Fitting a nanobody to a hemipteran F5/8 type C domain

The target, an F5/8 type C domain-containing protein from Hemiptera: MNFQHFECRVSSVLNRDVKQYGKKYLFDENEETCWSSDQGSPQWIEVVFNEEKTISSIIIQFQGGFVGQDCIFEIKTPQASQIDHPFYPDDINTPQIFNFEKICAKSVRIVFKKSTDFFGRIVIYRLSFVNSLIF

The starting binder, a 119-residue nanobody: QVQLAETGGGLVQPGGARTLSCAASESIFIGKSHGWYRQAPGKPRELVAEIRASGFTLYGDSLKGRFTISRDNAANTVNLQMNNLAPEDTALYYCNARETIIAFEDLYWGQGTQVTVSS

Backbone model:
């Protein structure tokens, strides 16, 4: 049910405690729950859509102090081509919108090559794939 | 068509106050999260405030304490009260509505209203 629309994988979970810090907390819209990676770099999230999605941005809400640095969206099209889009988050606690040219995507892999945390940890409260509409 | 319409922009003196209003159609208003974002020249669009259908509010890190978002369910509007405005608050202010489907969002944007804080 929660993943009927996609499959999600993450590089690691802090202390392997999926009950407290697991990938499901990326998508539950709860400010008190989060995905937390373990130590080390790089960290990543991979989402494979059950059906192709047209997206134009990605929203990520990090925990300040555990924010990705030198990051890449690796976007795969249904034709298996890959488009890499670097992005550079600010070290803040609020949601950030990362825009790119509209694309029909089959999957997105989000790579955090480094972290503002000395030990390489990434903490994310919210991840969304967005089709932006202007009226 | 879904419609979001910002009003309340304009020229304001430093230290002044202004209320922005975002009128939404019923179909985009009910059960949705709403927000205000701003974009100054040469800068990325940044969060100003968000109000969820539950009433939960979230503010941009640099804006806490000066700005207040509120929701008028009777009027289908989302309002942004801005106090103690400074030249750095000069920007194009956008309202949005967010339709939440697990991991996937449609963001509906208004056309924006300009706020200019003169020196």
């Amino acid at each position: 049910m929660n993943f009927q629309h996609f499959e999600c994988r993450v590089s690691s979970v802090l202390n392997r405690d999926v009950k407290q810090y697991g990938k499901k907390y990326l998508f539950d819209e709860n400010e008190e729950t989060c995905w937390s990676s373990d130590q080390g770099s790089p960290q990543w999230i991979e989402v494979v859509f059950n059906e192709e999605k047209t997206i134009s941005s990605i929203i990520i809400q990090f925990q300040g102090g555990f924010v990705g640095q030198d990051c890449i969206f690796e976007i795969k099209t249904p034709q298996a081509s890959q488009i890499d889009h670097p992005f550079y988050p600010d070290d803040i606690n609020t949601p950030q919108i990362f825009n790119f040219e509209k694309i029909c995507a089959k999957s997105v892999r989000i790579v955090f090559k480094k972290s503002t945390d000395f030990f390489g940890r990434i903490v994310i409260y919210r991840l969304s794939f967005v089709n932006s509409l202007i009226f | 068509q879904v419609q979001l319409a910002e009003t309340g922009g304009g020229l304001v003196q430093p230290g002044g106050a202004r209320t922005l209003s975002c009128a939404a159609s019923e179909s985009i208003f009910i059960g949705k999260s709403h927000g205000w974002y701003r974009q100054a020249p040469g800068k990325p669009r940044e969060l100003v405030a968000e109000i969820r259908a539950s009433g939960f509010t979230l503010y941009g890190d640099s804006l806490k304490g000066r700005f207040t978002i509120s929701r008028d369910n009777a009027a289908n509007t989302v309002n942004l009260q801005m106090n103690n405005l400074a030249p750095e608050d000069t920007a194009l202010y956008y309202c949005n509505a967010r339709e939440t489907i697990i991991a996937f969002e449609d963001l509906y944007w208004g056309q924006g209203t300009q706020v200019t804080v003169s020196s």

The site took in the target's strand running from R126 through V130, its continuation to F135, a hydrophobic group including F6, F27 and F49, the acidic loop residues E29 and E31, and the stretch around P95. Numbering is sequential along each chain, not an antibody scheme. Every structure and outcome here came from computation, with nothing measured at the bench. Each step altered the best design so far, called the template, beginning with a nanobody that the prediction could not place reliably.

The first step, I to F at position 102 in CDR3, was predicted to be harmless but no help. The new ring lay against target N2 and H5, a contact that brought no evident benefit, and the starting sequence remained the template.

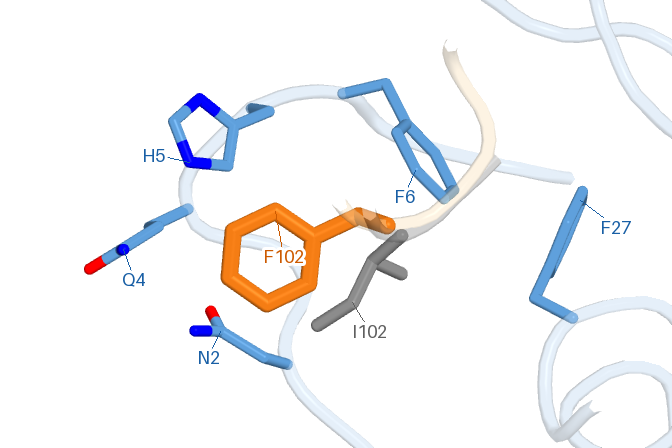
I to F at position 102 near target N2, H5 and F6, with the old side chain gray, the new one orange and target residues blue. Throughout, dashed lines are the polar contacts of just the one model drawn; the discussion ignores those that don't recur across predictions.

I to R at position 101, also in CDR3, came out ahead in the prediction and became the template. The binder now had a defined pose, yet R101 made no consistent contact with the target, so the contacts did not explain the gain.

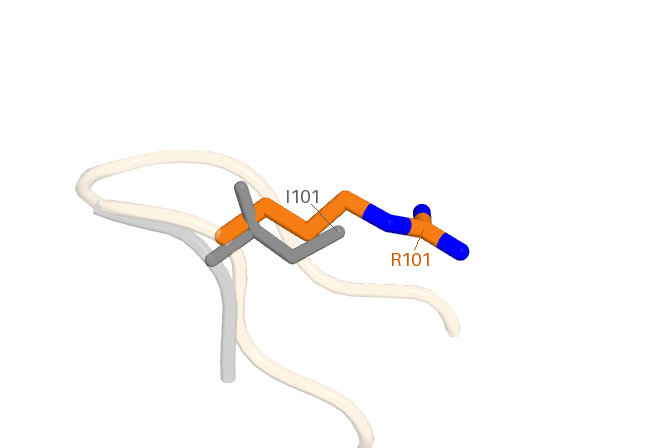
I to R at position 101, with no target residue near enough to draw.

Next came F to Y at position 104 with L to Q at position 107, and predicted affinity was lower. Binder F104 had nestled among target F6, F49, K53 and F129, while L107 had rested on target V130. The variant could not be placed reliably. Both substitutions added polarity at largely hydrophobic contacts, so either could have been responsible, and neither was kept.

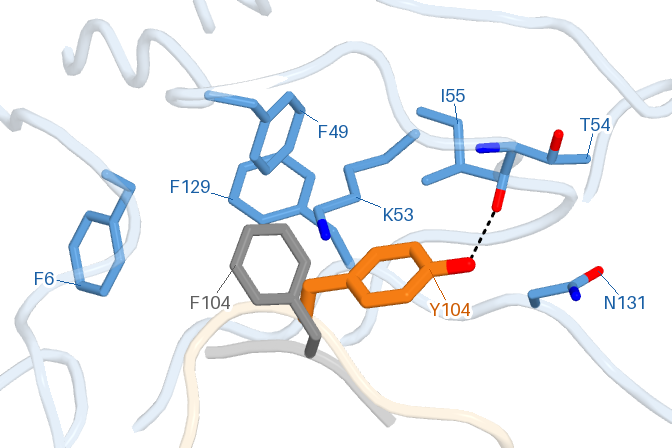
F to Y at position 104, among target F6, F49, K53 and F129.

E to A at position 105 with L to D at position 107 was computed to be strongly unfavorable, and was discarded. Binder E105 had formed a salt bridge with target R126 and a hydrogen bond to S128. Alanine could make neither, and aspartate put a charge where leucine had covered target V130. No dependable pose remained.

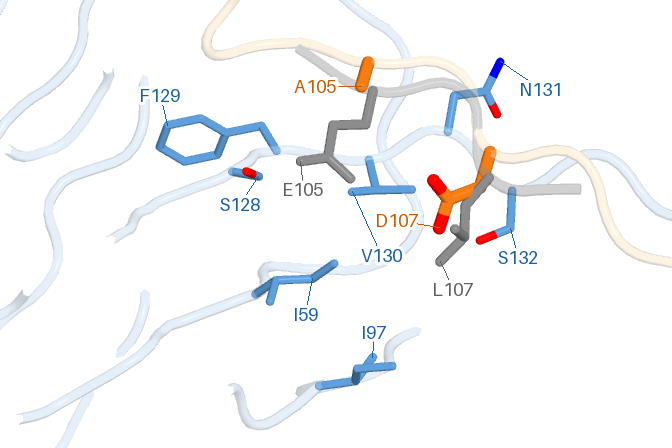
E to A at position 105 and L to D at position 107, near target S128, V130 and S132.

A to G at position 103 with Y to I at position 108 came out behind in the prediction, leaving the template unchanged. Glycine kept the backbone hydrogen bond to target F129 but lost alanine's contact with F6 and F27. Isoleucine still reached target F135 but not L133. The lost hydrophobic contact probably outweighed gains made by binder Q3, L47 and W109.

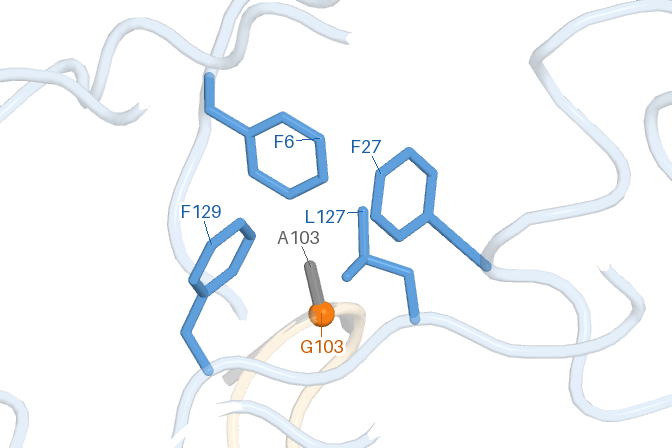
A to G at position 103, beside target F6, F27 and F129.

R to L at position 98 with E to V at position 105 was predicted to be very helpful, and both were carried forward. Each old CDR3 residue had been electrostatically conflicted: R98 paired with target E29 but sat near R126, while E105 paired with R126 but sat near E29. L98 only grazed target I59 and R126. V105 kept the backbone hydrogen bonds to target F129 and N131 and added contact with V130. Relief of repulsion and valine's preference for strands were both plausible reasons, though the shares could not be separated.

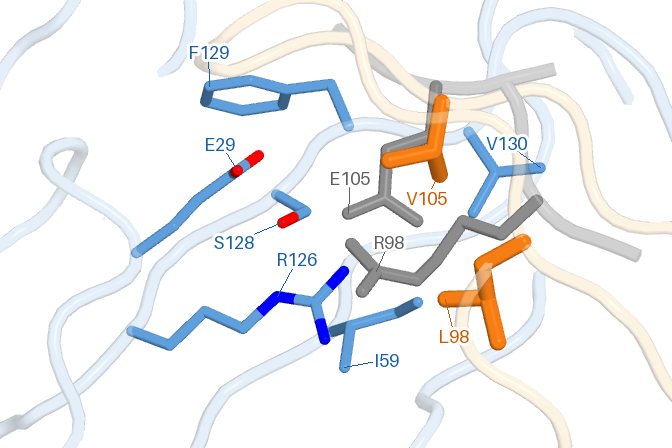
R to L at position 98 and E to V at position 105, near target E29, R126 and V130.

With D to G at position 106 and Y to S at position 108, predicted affinity was much lower, and the pair was dropped. Binder D106 had only brushed target N131, S132 and I134, whereas Y108 had leaned on I134. The pose became uncertain, perhaps because glycine loosened the strand as serine gave up hydrophobic contact.

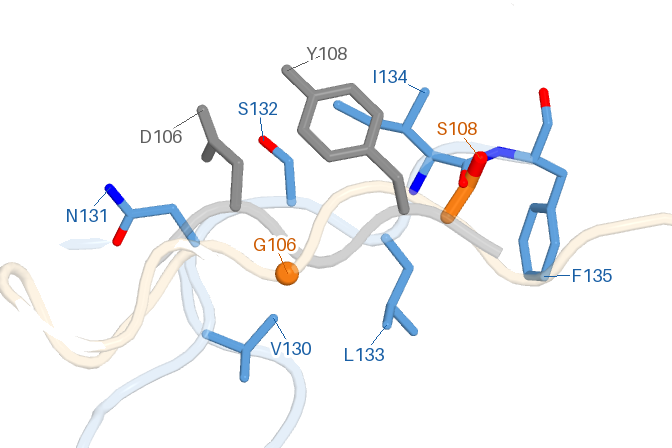
D to G at position 106 and Y to S at position 108, laid onto the earlier design's pose beside target S132, I134 and F135.

Y to I at position 59 in CDR2, together with L to R at position 107, came out far behind in the prediction and was not retained. Binder Y59 had scarcely reached target T94, but L107 had lain against V130 and L133 and hydrogen-bonded through its backbone to S132 and I134. A charge on that hydrophobic surface seemed the likelier reason that no reliable pose emerged.

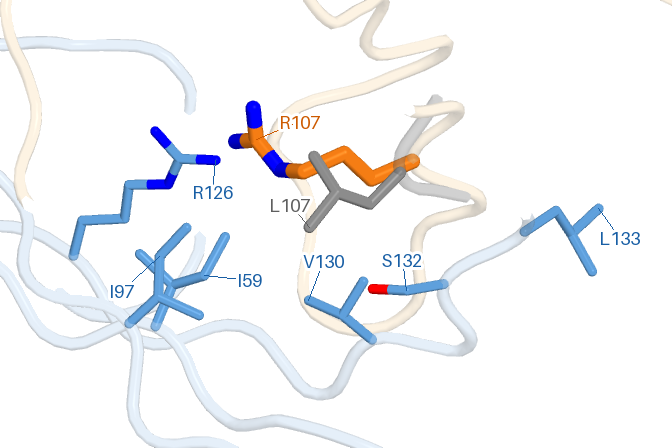
L to R at position 107, near target I97, V130 and L133.

In CDR2, R to S at position 52 with S to D at position 54 was predicted to be very harmful, so the template stood. Binder R52 had made a salt bridge with target E31 and a hydrogen bond to Q61, and S54 had hydrogen-bonded to E31. Neither replacement held a contact. Removing a positive charge and adding a negative one presumably suited this acidic spot poorly.

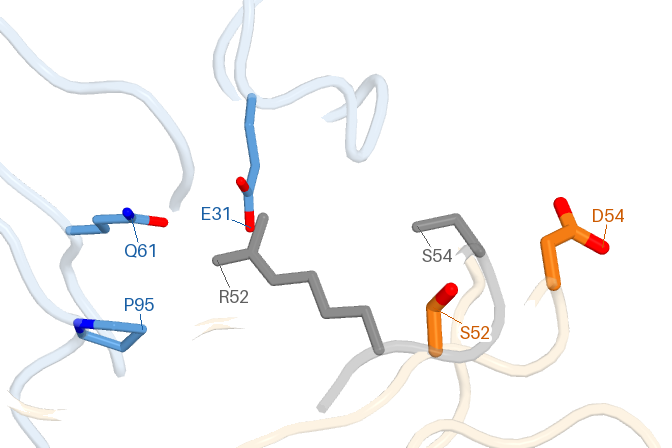
R to S at position 52 and S to D at position 54, near target E31 and Q61.

F to L at position 56 in CDR2 was computed to be unfavorable and was set aside. Both side chains rested against target E31, so the contacts gave no clear explanation, although the flat ring may have covered it better.

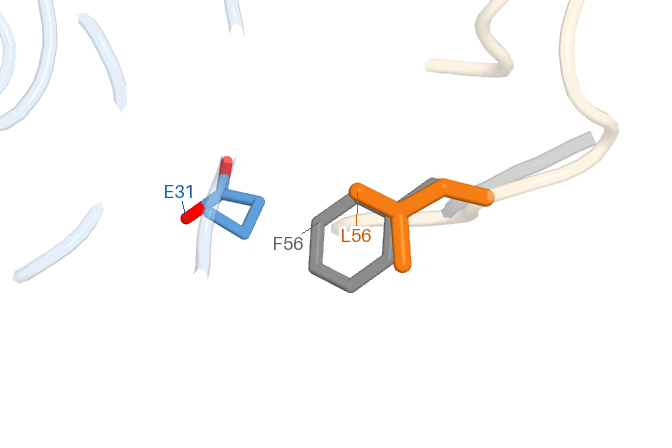
F to L at position 56, beside target E31.

Predicted affinity was far lower for L to N at position 58 with D to Q at position 106, and neither was adopted. In CDR2, N58 lost leucine's contact with target P95, while in CDR3, Q106 gained hydrogen bonds to target N131. The pose shifted, and binder Y37, L47 and R52 let go of target I97, T94 and Q61, respectively. The new contacts apparently did not repay those losses.

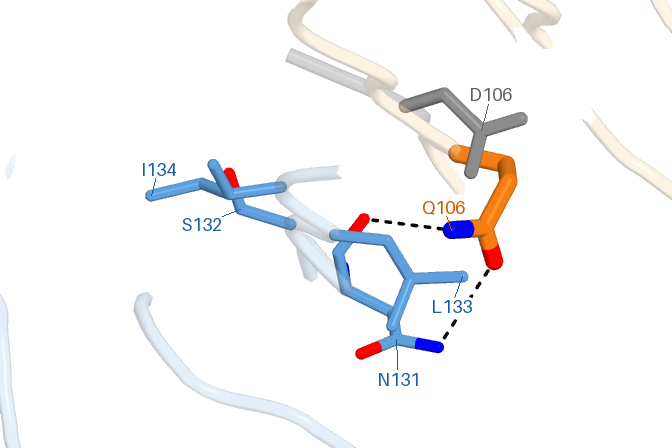
D to Q at position 106, near target N131, S132 and I134.

Y to L at position 108 came out behind in the prediction, and tyrosine stayed. Its ring had lain on target I134, whereas leucine merely skimmed F135, suggesting that hydrophobicity without the ring's reach was insufficient.

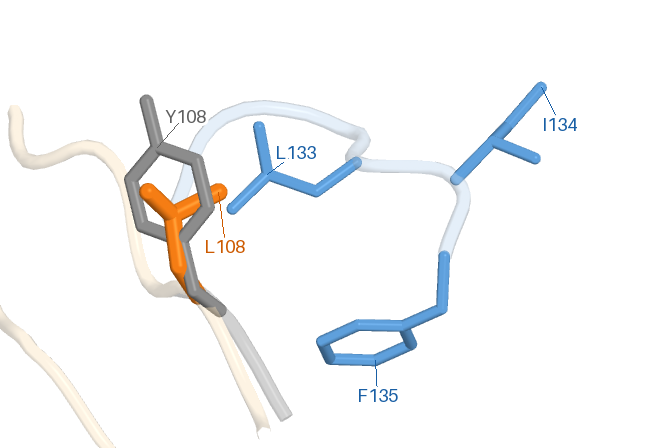
Y to L at position 108, near target L133, I134 and F135.

I to G at position 102 with A to L at position 103 was predicted to be helpful and gave a new template. Position 102 was only marginally in contact before and after. Binder L103 kept alanine's contacts with target F6 and F27 and extended to F49 and F129, while neighboring F104 traded target F6 for N131. Better filling of the aromatic pocket was the natural reading, but glycine may have contributed by letting the loop adjust.

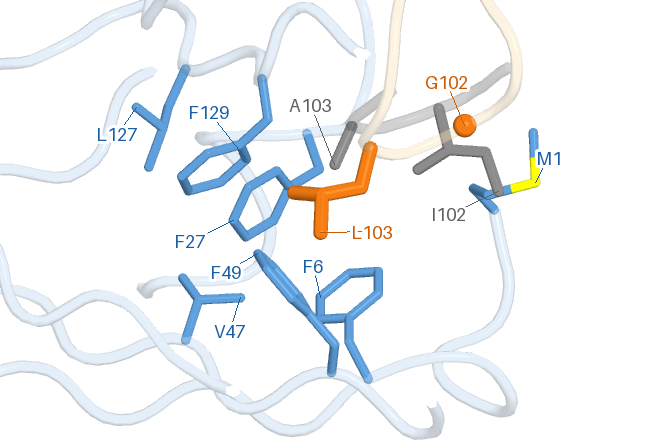
A to L at position 103 and I to G at position 102, near target F6, F27, F49 and F129.

L to Q at position 103 with D to G at position 106 was computed to be highly unfavorable and went no further. Q103 still touched target F6 and F27 but no longer packed against F49 or F129. G106 lost aspartate's hydrogen bond to target S132, and binder L107 lost its backbone bond to I134. A polar amide in the pocket and a more flexible strand could each have hurt.

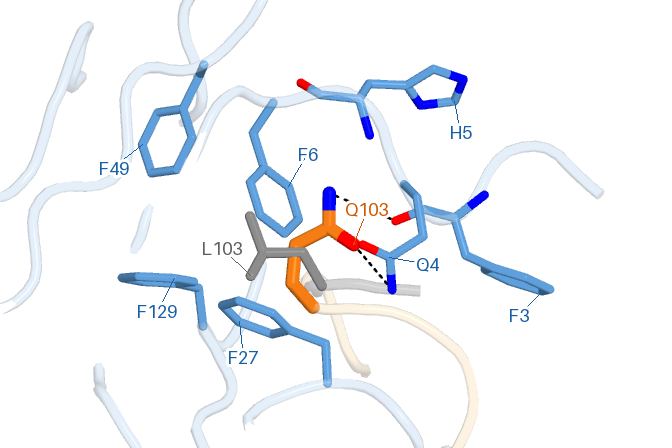
L to Q at position 103, among target F6, F27, F49 and F129.

D to V at position 106 left predicted affinity about the same, and the template kept aspartate. Valine gave up the hydrogen bond to target S132 but lay against both S132 and I134, apparently an even exchange.

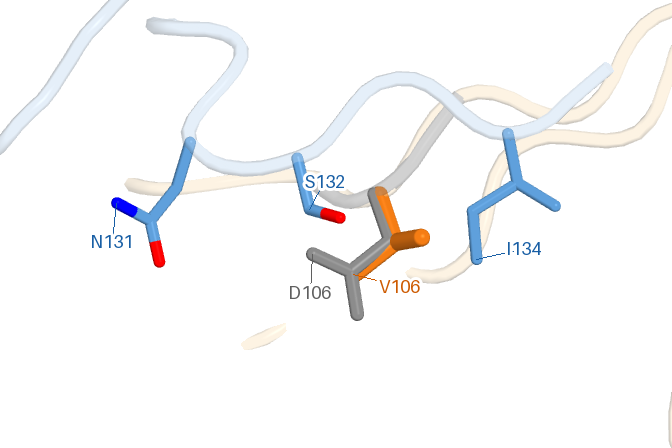
D to V at position 106, beside target S132 and I134.

L to T at position 107 was predicted to be very harmful and was rejected. Threonine preserved the backbone bonds to target S132 and I134 and the contact with L133, but lost V130, and binder D106 slipped from its packing against S132. Made alone, this substitution suggested that leucine's hydrophobic bulk mattered even with the backbone pairing intact.

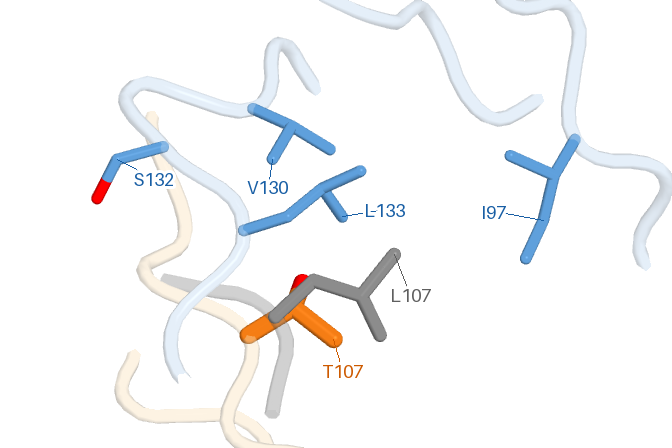
L to T at position 107, near target V130, S132 and L133.

The best design came out far ahead of the start in the prediction, with a confidently modelled interface. It carried L98, R101, G102, L103 and V105: QVQLAETGGGLVQPGGARTLSCAASESIFIGKSHGWYRQAPGKPRELVAEIRASGFTLYGDSLKGRFTISRDNAANTVNLQMNNLAPEDTALYYCNALETRGLFVDLYWGQGTQVTVSS

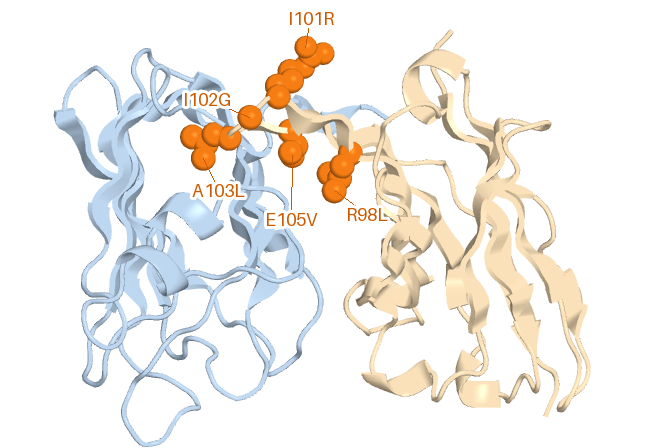
The whole final complex, with the target pale blue, the binder pale orange and the side chains that differ from the start as orange spheres.

The predictions favored a binder that pairs its CDR3 backbone, as a strand, with target residues F129 through I134. On the binder, they favored leucine at 103 and phenylalanine at 104 against the target's aromatic group, valine at 105 and leucine at 107 over target V130, and tyrosine at 108 against I134. Uncharged residues at 98 and 105 were preferred as a pair, while 106 accepted aspartate or valine. Beyond CDR3, the favored design held target E31 with R52, S54 and F56, and met target P95, T94 and I97 with L58, L47 and Y37.

The clearest things to avoid were a smaller, polar side chain at 107 and the replacement of the rings at 56 or 108 with leucine. On the weaker evidence of paired substitutions, the predictions also argued against polar groups at 103 and 104, glycine at 106, and a more negative CDR2 facing target E31.